The target was a VWA7 N-terminal domain-containing protein from the Terrabacteria group.

Target sequence: MHAQYHTALIRKALEADFTETALGEVIAANLGQDALRYQLGNKPHFHCDNNKIAESLAYVEEEHAVIAAVAATIAAEADGAQMRAALGHLFHTVQDFYAHSNYVDLWLESQRGRPRPPAEEIDGLVPGLLGHPGLRTGTFVMWRDLIYYVPLLGKLARRIYVSPESHEAMNLDGPERGWKFWYAYAAAYQRTCAEYQRAVATVRTAGGEAALQAFWGQA

Starting nanobody, numbered sequentially along the chain: QVQLVESGGGLVQAGGSLRLSCAASGRTTSIFAMGWFRQAPGKERESVAAIRFVADRTHYADSVKGRFTISRDNSKNTVYLQMNSLKPEDTAVYYCAASRGLFSRDEPDYQYWGQGTQVTVSS

Predicted structure:
Amino acid sequence: MHAQYHTALIRKALEADFTETALGEVIAANLGQDALRYQLGNKPHFHCDNNKIAESLAYVEEEHAVIAAVAATIAAEADGAQMRAALGHLFHTVQDFYAHSNYVDLWLESQRGRPRPPAEEIDGLVPGLLGHPGLRTGTFVMWRDLIYYVPLLGKLARRIYVSPESHEAMNLDGPERGWKFWYAYAAAYQRTCAEYQRAVATVRTAGGEAALQAFWGQA
Amino acid sequence: QVQLVESGGGLVQAGGSLRLSCAASGRTTSIFAMGWFRQAPGKERESVAAIRFVADRTHYADSVKGRFTISRDNSKNTVYLQMNSLKPEDTAVYYCAASRGLFSRDEPDYQYWGQGTQVTVSS
């Protein structure tokens, strides 16, 4: 998902609670995941790529654990910036899940027998779809995905066949990918709200109201 | 889908109190905010109060601050509006609404709506 949409989702979910400085730190950490992917090679679980759903979920759990650990020390020396950085990181992963998976396609299939619902009606949090046996992220298959980068063969492959599981077929990073982007964006917003709600509960449980004020940048 | 059922409306004298309830059922885990709107005869529907399901943060219209209180009971998926010191201008149909997101200020931010309950405040 392109940086401007990550930023918009974070602002929409968080701006009522965070100071502008603290919100900027979440956004900076979120966008920094693209730099880490580039610097550390291909880290598909940072972006939920290459069918690494379980690894991406484990990464999200690790970042929630960082938030809990930092919040537990807030009564003495906790720095809200570490909690906000972890929040930004996990947001990037869960937002890219909807951009890089077939979740939108699975949801649209579940709506068959009615007119196509508008994007705002998508439910990004359906347990049956999140656990669906057909749920996939973009799969890099050397011979299948490489054909799109060979100038002549790539054009022929796109004309005749695009694998439903290929990275090219699943990429919903922006509105240039077509109308399905807005479904991924709406689903990602709901997931961002859910992970934020969980993070607030985690901070309050681990470090009380003092940790929560530090989390929001109000301490 | 989510269904919302309001209750607790009625006729009350000015200065009196009413408590509205809104029970949510269905896929309630997808709801991040609930609120109350009202529509008086010949007027546009307006926001009254909202509660966000992150730290139970509340917001009120200026016309009801200090008189109305919104609260939530998680165990019942129910939101309440306690209306005290009621005035004739509070007479309206009151609607419960629910949002699938935390940005929950205006009517378009809410995807689910109740049928409404009449509140009439006599002078």

All structures and binding effects described here were predicted by computation, and none was measured in a laboratory.

The first step replaced S with M at position 30, in the nanobody's CDR1 loop, and left predicted binding essentially unchanged. S30 had only grazed target D123, whereas M30 rested against it, and binder R57 gained a contact with target W216. These additions brought no clear benefit, so the starting design remained the parent sequence.

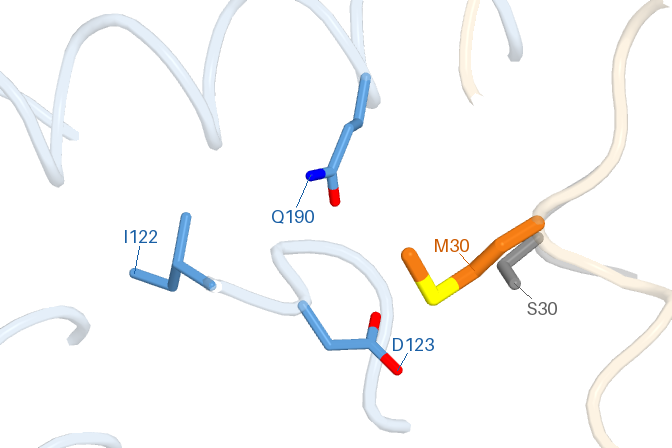
S to M at position 30 beside target I122, D123 and Q190, with the old side chain gray, the new one orange and target residues blue. Each close-up shows one of several predicted models, with close polar atoms joined by dashes; the text counts only contacts that most of the models share.

The second step combined F to W at position 32, in CDR1, with R to N at position 100, in CDR3. Predicted affinity decreased sharply. F32 had lain against target L125, C193, A194 and Q197, while R100 had hydrogen-bonded to the backbone of target E121 and I122. The variant could not be placed reliably on the target, and neither replacement could be blamed alone.

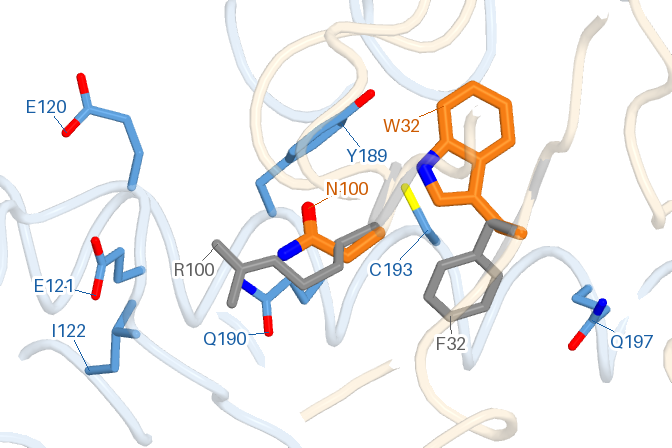
F to W at position 32 and R to N at position 100, overlaid on the parent pose near target E120, E121, I122, C193 and Q197.

Next came F to L at position 32 with R to S at position 57, in CDR2. The result was a far poorer predicted binder, with no dependable binding geometry. The pair removed both the aromatic ring at 32 and the charge that had formed a salt bridge with target D17, and either loss could have mattered.

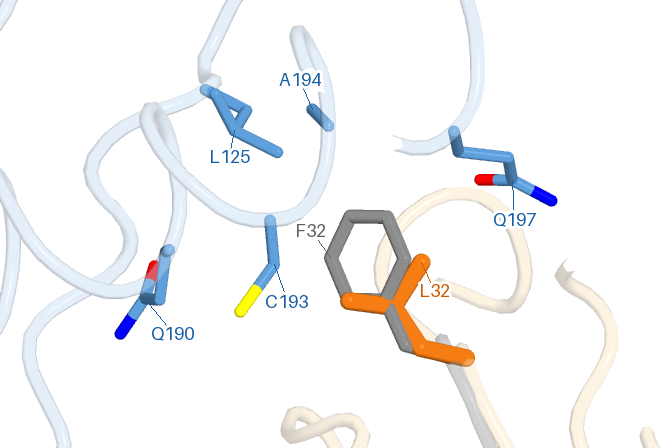
F to L at position 32, among target L125, Q190, C193, A194 and Q197.

Replacing F with V at position 32, on its own, made the nanobody much less likely to bind, by the model. No convincing pose emerged. Valine is hydrophobic but short, and probably could not span the surface from target L125 to Q197 that the ring had covered.

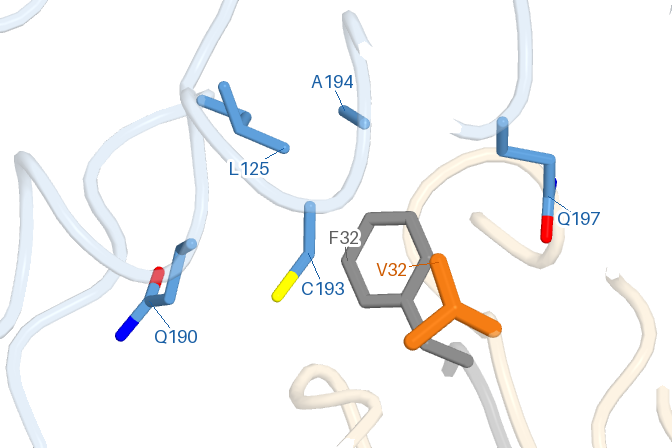
F to V at position 32, with target L125, Q190, C193, A194 and Q197.

F to Y at position 32 was predicted to destabilize the complex severely, and again the pose was uncertain. Tyrosine adds only a hydroxyl to the ring, which suggested that the site lacked either room or a hydrogen-bond partner for that group. The parent sequence kept F32.

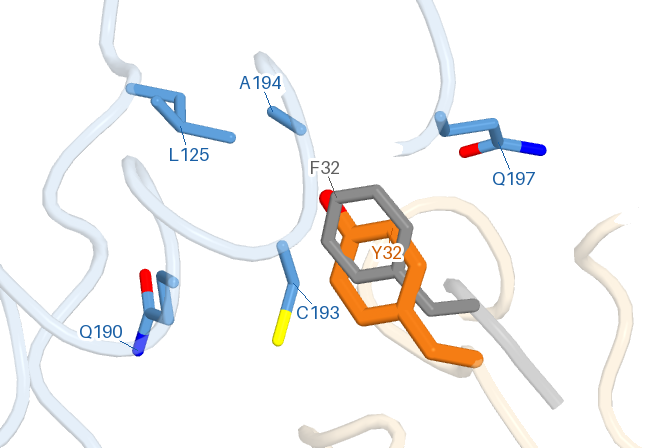
F to Y at position 32, near target L125, Q190, C193, A194 and Q197.

With F to K at position 103, in CDR3, predicted affinity increased. Both residues lay against target K12 and made a backbone hydrogen bond to target Y189, so the local contacts did not explain the gain. A flexible, polar side chain may have suited this charged neighborhood better than a ring. Elsewhere, binder R57 settled against target D17 and W216, and binder R27 lost its packing against target D123. K103 entered the parent sequence.

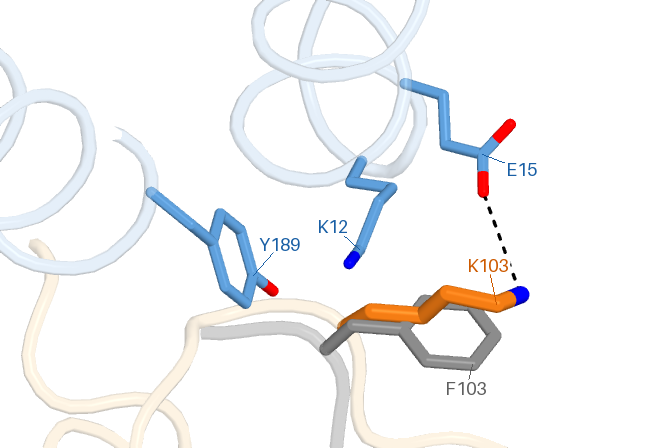
F to K at position 103, beside target K12, E15 and Y189.

R to W at position 57 greatly reduced predicted binding. The arginine had both paired with the charge of target D17 and leaned on target W216, while tryptophan held no lasting contact with the target. A contact gained between binder A55 and target W216 evidently did not compensate, and R57 stayed.

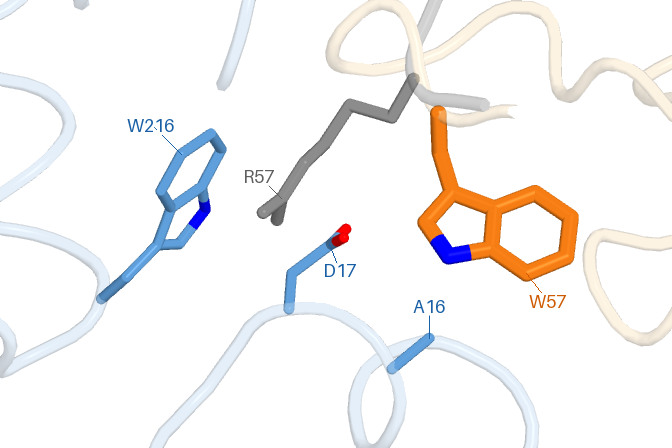
R to W at position 57, with target A16, D17 and W216.

The following step, F to P at position 53 in CDR2, gave a poorer predicted binder and was set aside. F53 had made a backbone hydrogen bond to target Q197, but P53 kept no steady contact. Proline lacks an amide hydrogen and restricts the backbone, either of which could have cost that bond. Binder R57 also left target W216, although binder A55 and R100 gained contacts with target W216 and Q190, respectively.

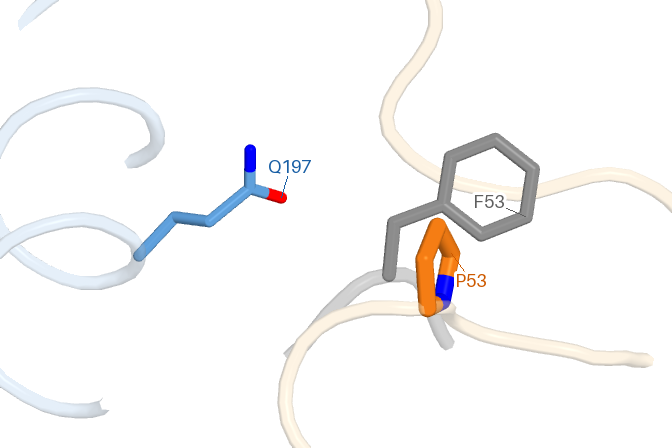
F to P at position 53, beside target Q197.

When R was replaced with L at position 57, predicted affinity decreased steeply. Leucine still reached target W216 but could not form the salt bridge with D17, and binder K103 lost its backbone hydrogen bond to target Y189. Together with the tryptophan result, this implied that hydrophobic bulk could not stand in for the positive charge. R57 was retained.

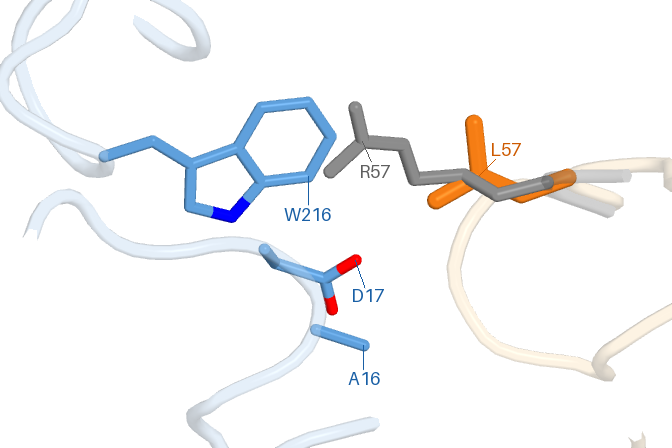
R to L at position 57, near target A16, D17 and W216.

S to I at position 30 was predicted to stabilize the complex. Serine had made no consistent contact in this parent, whereas isoleucine nestled against target D123, L125 and Q190. Binder F32 traded target L125 for Q190, and the backbone bond from binder K103 to target Y189 was lost. Methionine had earlier reached only D123, so a compact, branched shape may have fitted better. I30 joined K103 in the parent sequence.

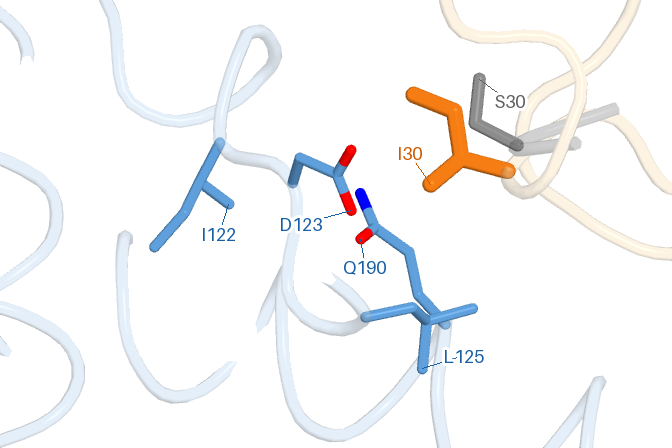
S to I at position 30, among target I122, D123, L125 and Q190.

F to R at position 32 was then paired with A to D at position 55, in CDR2. By the model, this variant was far less likely to bind, and its position on the target was unresolved. F32 had covered target Q190, C193 and A194, and A55 had lightly brushed target V200, R204 and W216. Placing charges beside these partly nonpolar surfaces may have been costly, but the two effects could not be separated.

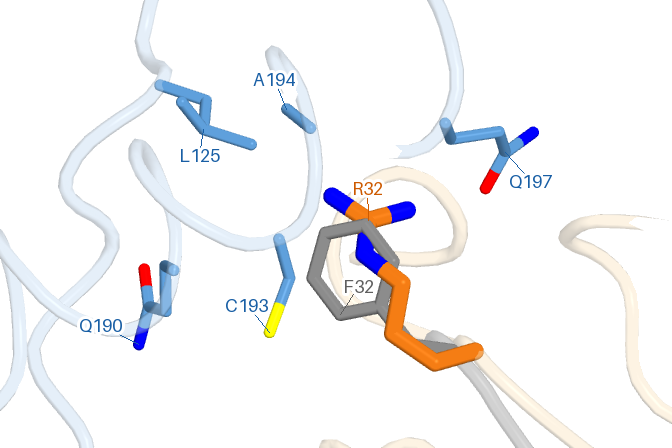
F to R at position 32, with target L125, Q190, C193, A194 and Q197.

Combining F to L at position 32 with R to Y at position 100 strongly reduced predicted binding. L32 touched target C193 and Q197 but gave up Q190 and A194. Y100 kept a hydrogen bond to the backbone of target E120, while its packing moved from E120 to Q190. Binder F53 lost its backbone bond to target Q197, and gains at binder A55 and K103 did not rescue the pair. Neither replacement was kept.

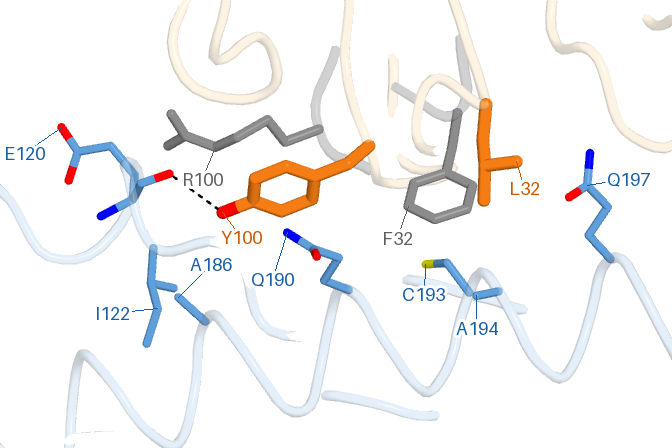
F to L at position 32 and R to Y at position 100, near target E120, Q190, C193, A194 and Q197.

After K to S at position 103, predicted binding was about the same. In this parent, K103 lay against target K12 and formed a salt bridge with E15, whereas serine only skimmed target K12 and Y189. The salt bridge therefore seemed dispensable, and the earlier gain at 103 may have owed more to removing phenylalanine than to adding charge. The parent sequence kept K103.

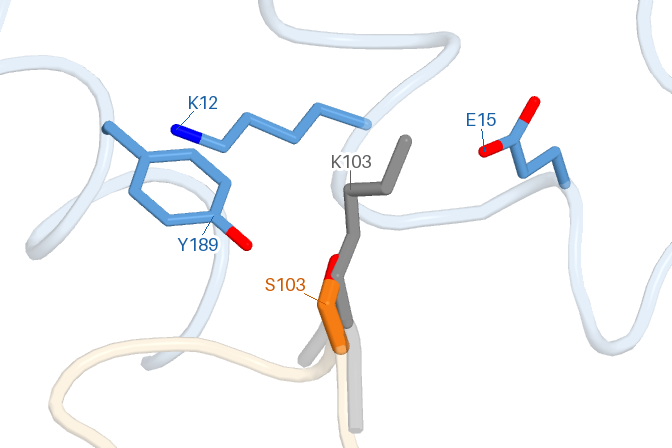
K to S at position 103, beside target K12, E15 and Y189.

F to M at position 32 together with K to Q at position 103 produced a much poorer predicted binder. Like leucine, M32 met target C193 and Q197 but not Q190 or A194. Q103 stayed against target K12 without the salt bridge to E15. Because serine had been tolerated at 103, loss of the ring was the likelier cause, though this step did not isolate it.

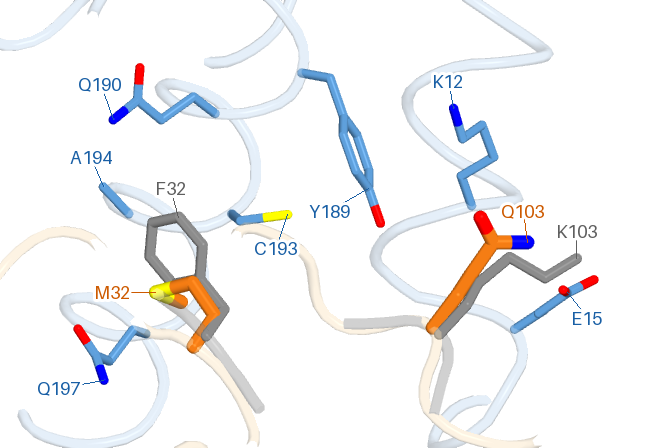
F to M at position 32 and K to Q at position 103, with target K12, E15, Y189, Q190, C193, A194 and Q197.

With T to S at position 29, in CDR1, and S to V at position 104, in CDR3, predicted binding improved. T29 had grazed target D123 and L125, S29 grazed only L125, and neither residue at 104 held a steady contact. Binder R27, however, gained a hydrogen bond to the backbone of target L125, and binder R100 moved its bonding from the backbone of target E120 to that of E121 and I122. Binder F32 and V54 lost contact with target Q190 and Q197, respectively. The benefit may have come indirectly through loop shape, and neither replacement could be credited alone. Both were carried forward.

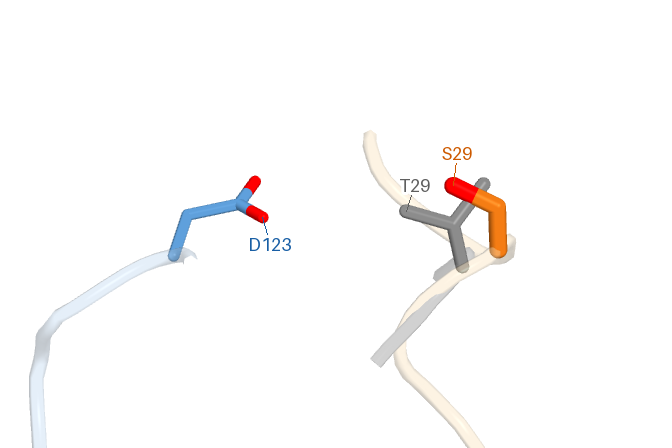
T to S at position 29, beside target D123.

The best design overall carried S29, I30, K103 and V104. It was a far better predicted binder than the starting nanobody, and its interface was modelled with confidence.

Final sequence: QVQLVESGGGLVQAGGSLRLSCAASGRTSIIFAMGWFRQAPGKERESVAAIRFVADRTHYADSVKGRFTISRDNSKNTVYLQMNSLKPEDTAVYYCAASRGLKVRDEPDYQYWGQGTQVTVSS

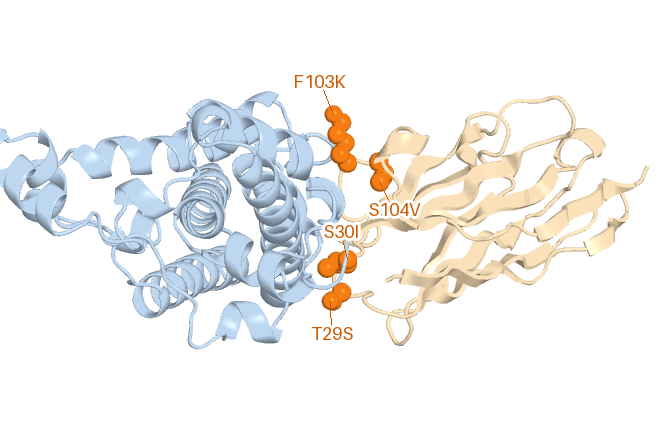
The whole final complex, with the target pale blue, the binder pale orange and side chains that differ from the start as orange spheres.

Taken together, the predictions favored a binder with hydrophobic side chains on the target helix bearing C193 to V200, and polar contacts around them. Binder F32, V54 and L102 supplied that packing, although only F32 was varied. Position 32 favored phenylalanine, and position 57 favored arginine, which could both pair with target D17 and rest on W216. Binder R27 and R52 added salt bridges to target D123 and D17, and R100 bonded to the backbone of target E121 and I122, though none was tested alone. The predictions also favored isoleucine at 30, although it was not among the main contacts of the final model, a polar residue such as lysine or serine at 103, and S29 with V104 as a pair. They argued against replacing F32 even with tyrosine, exchanging R57 for a hydrophobic residue, or putting proline at 53, where the backbone bonded to target Q197.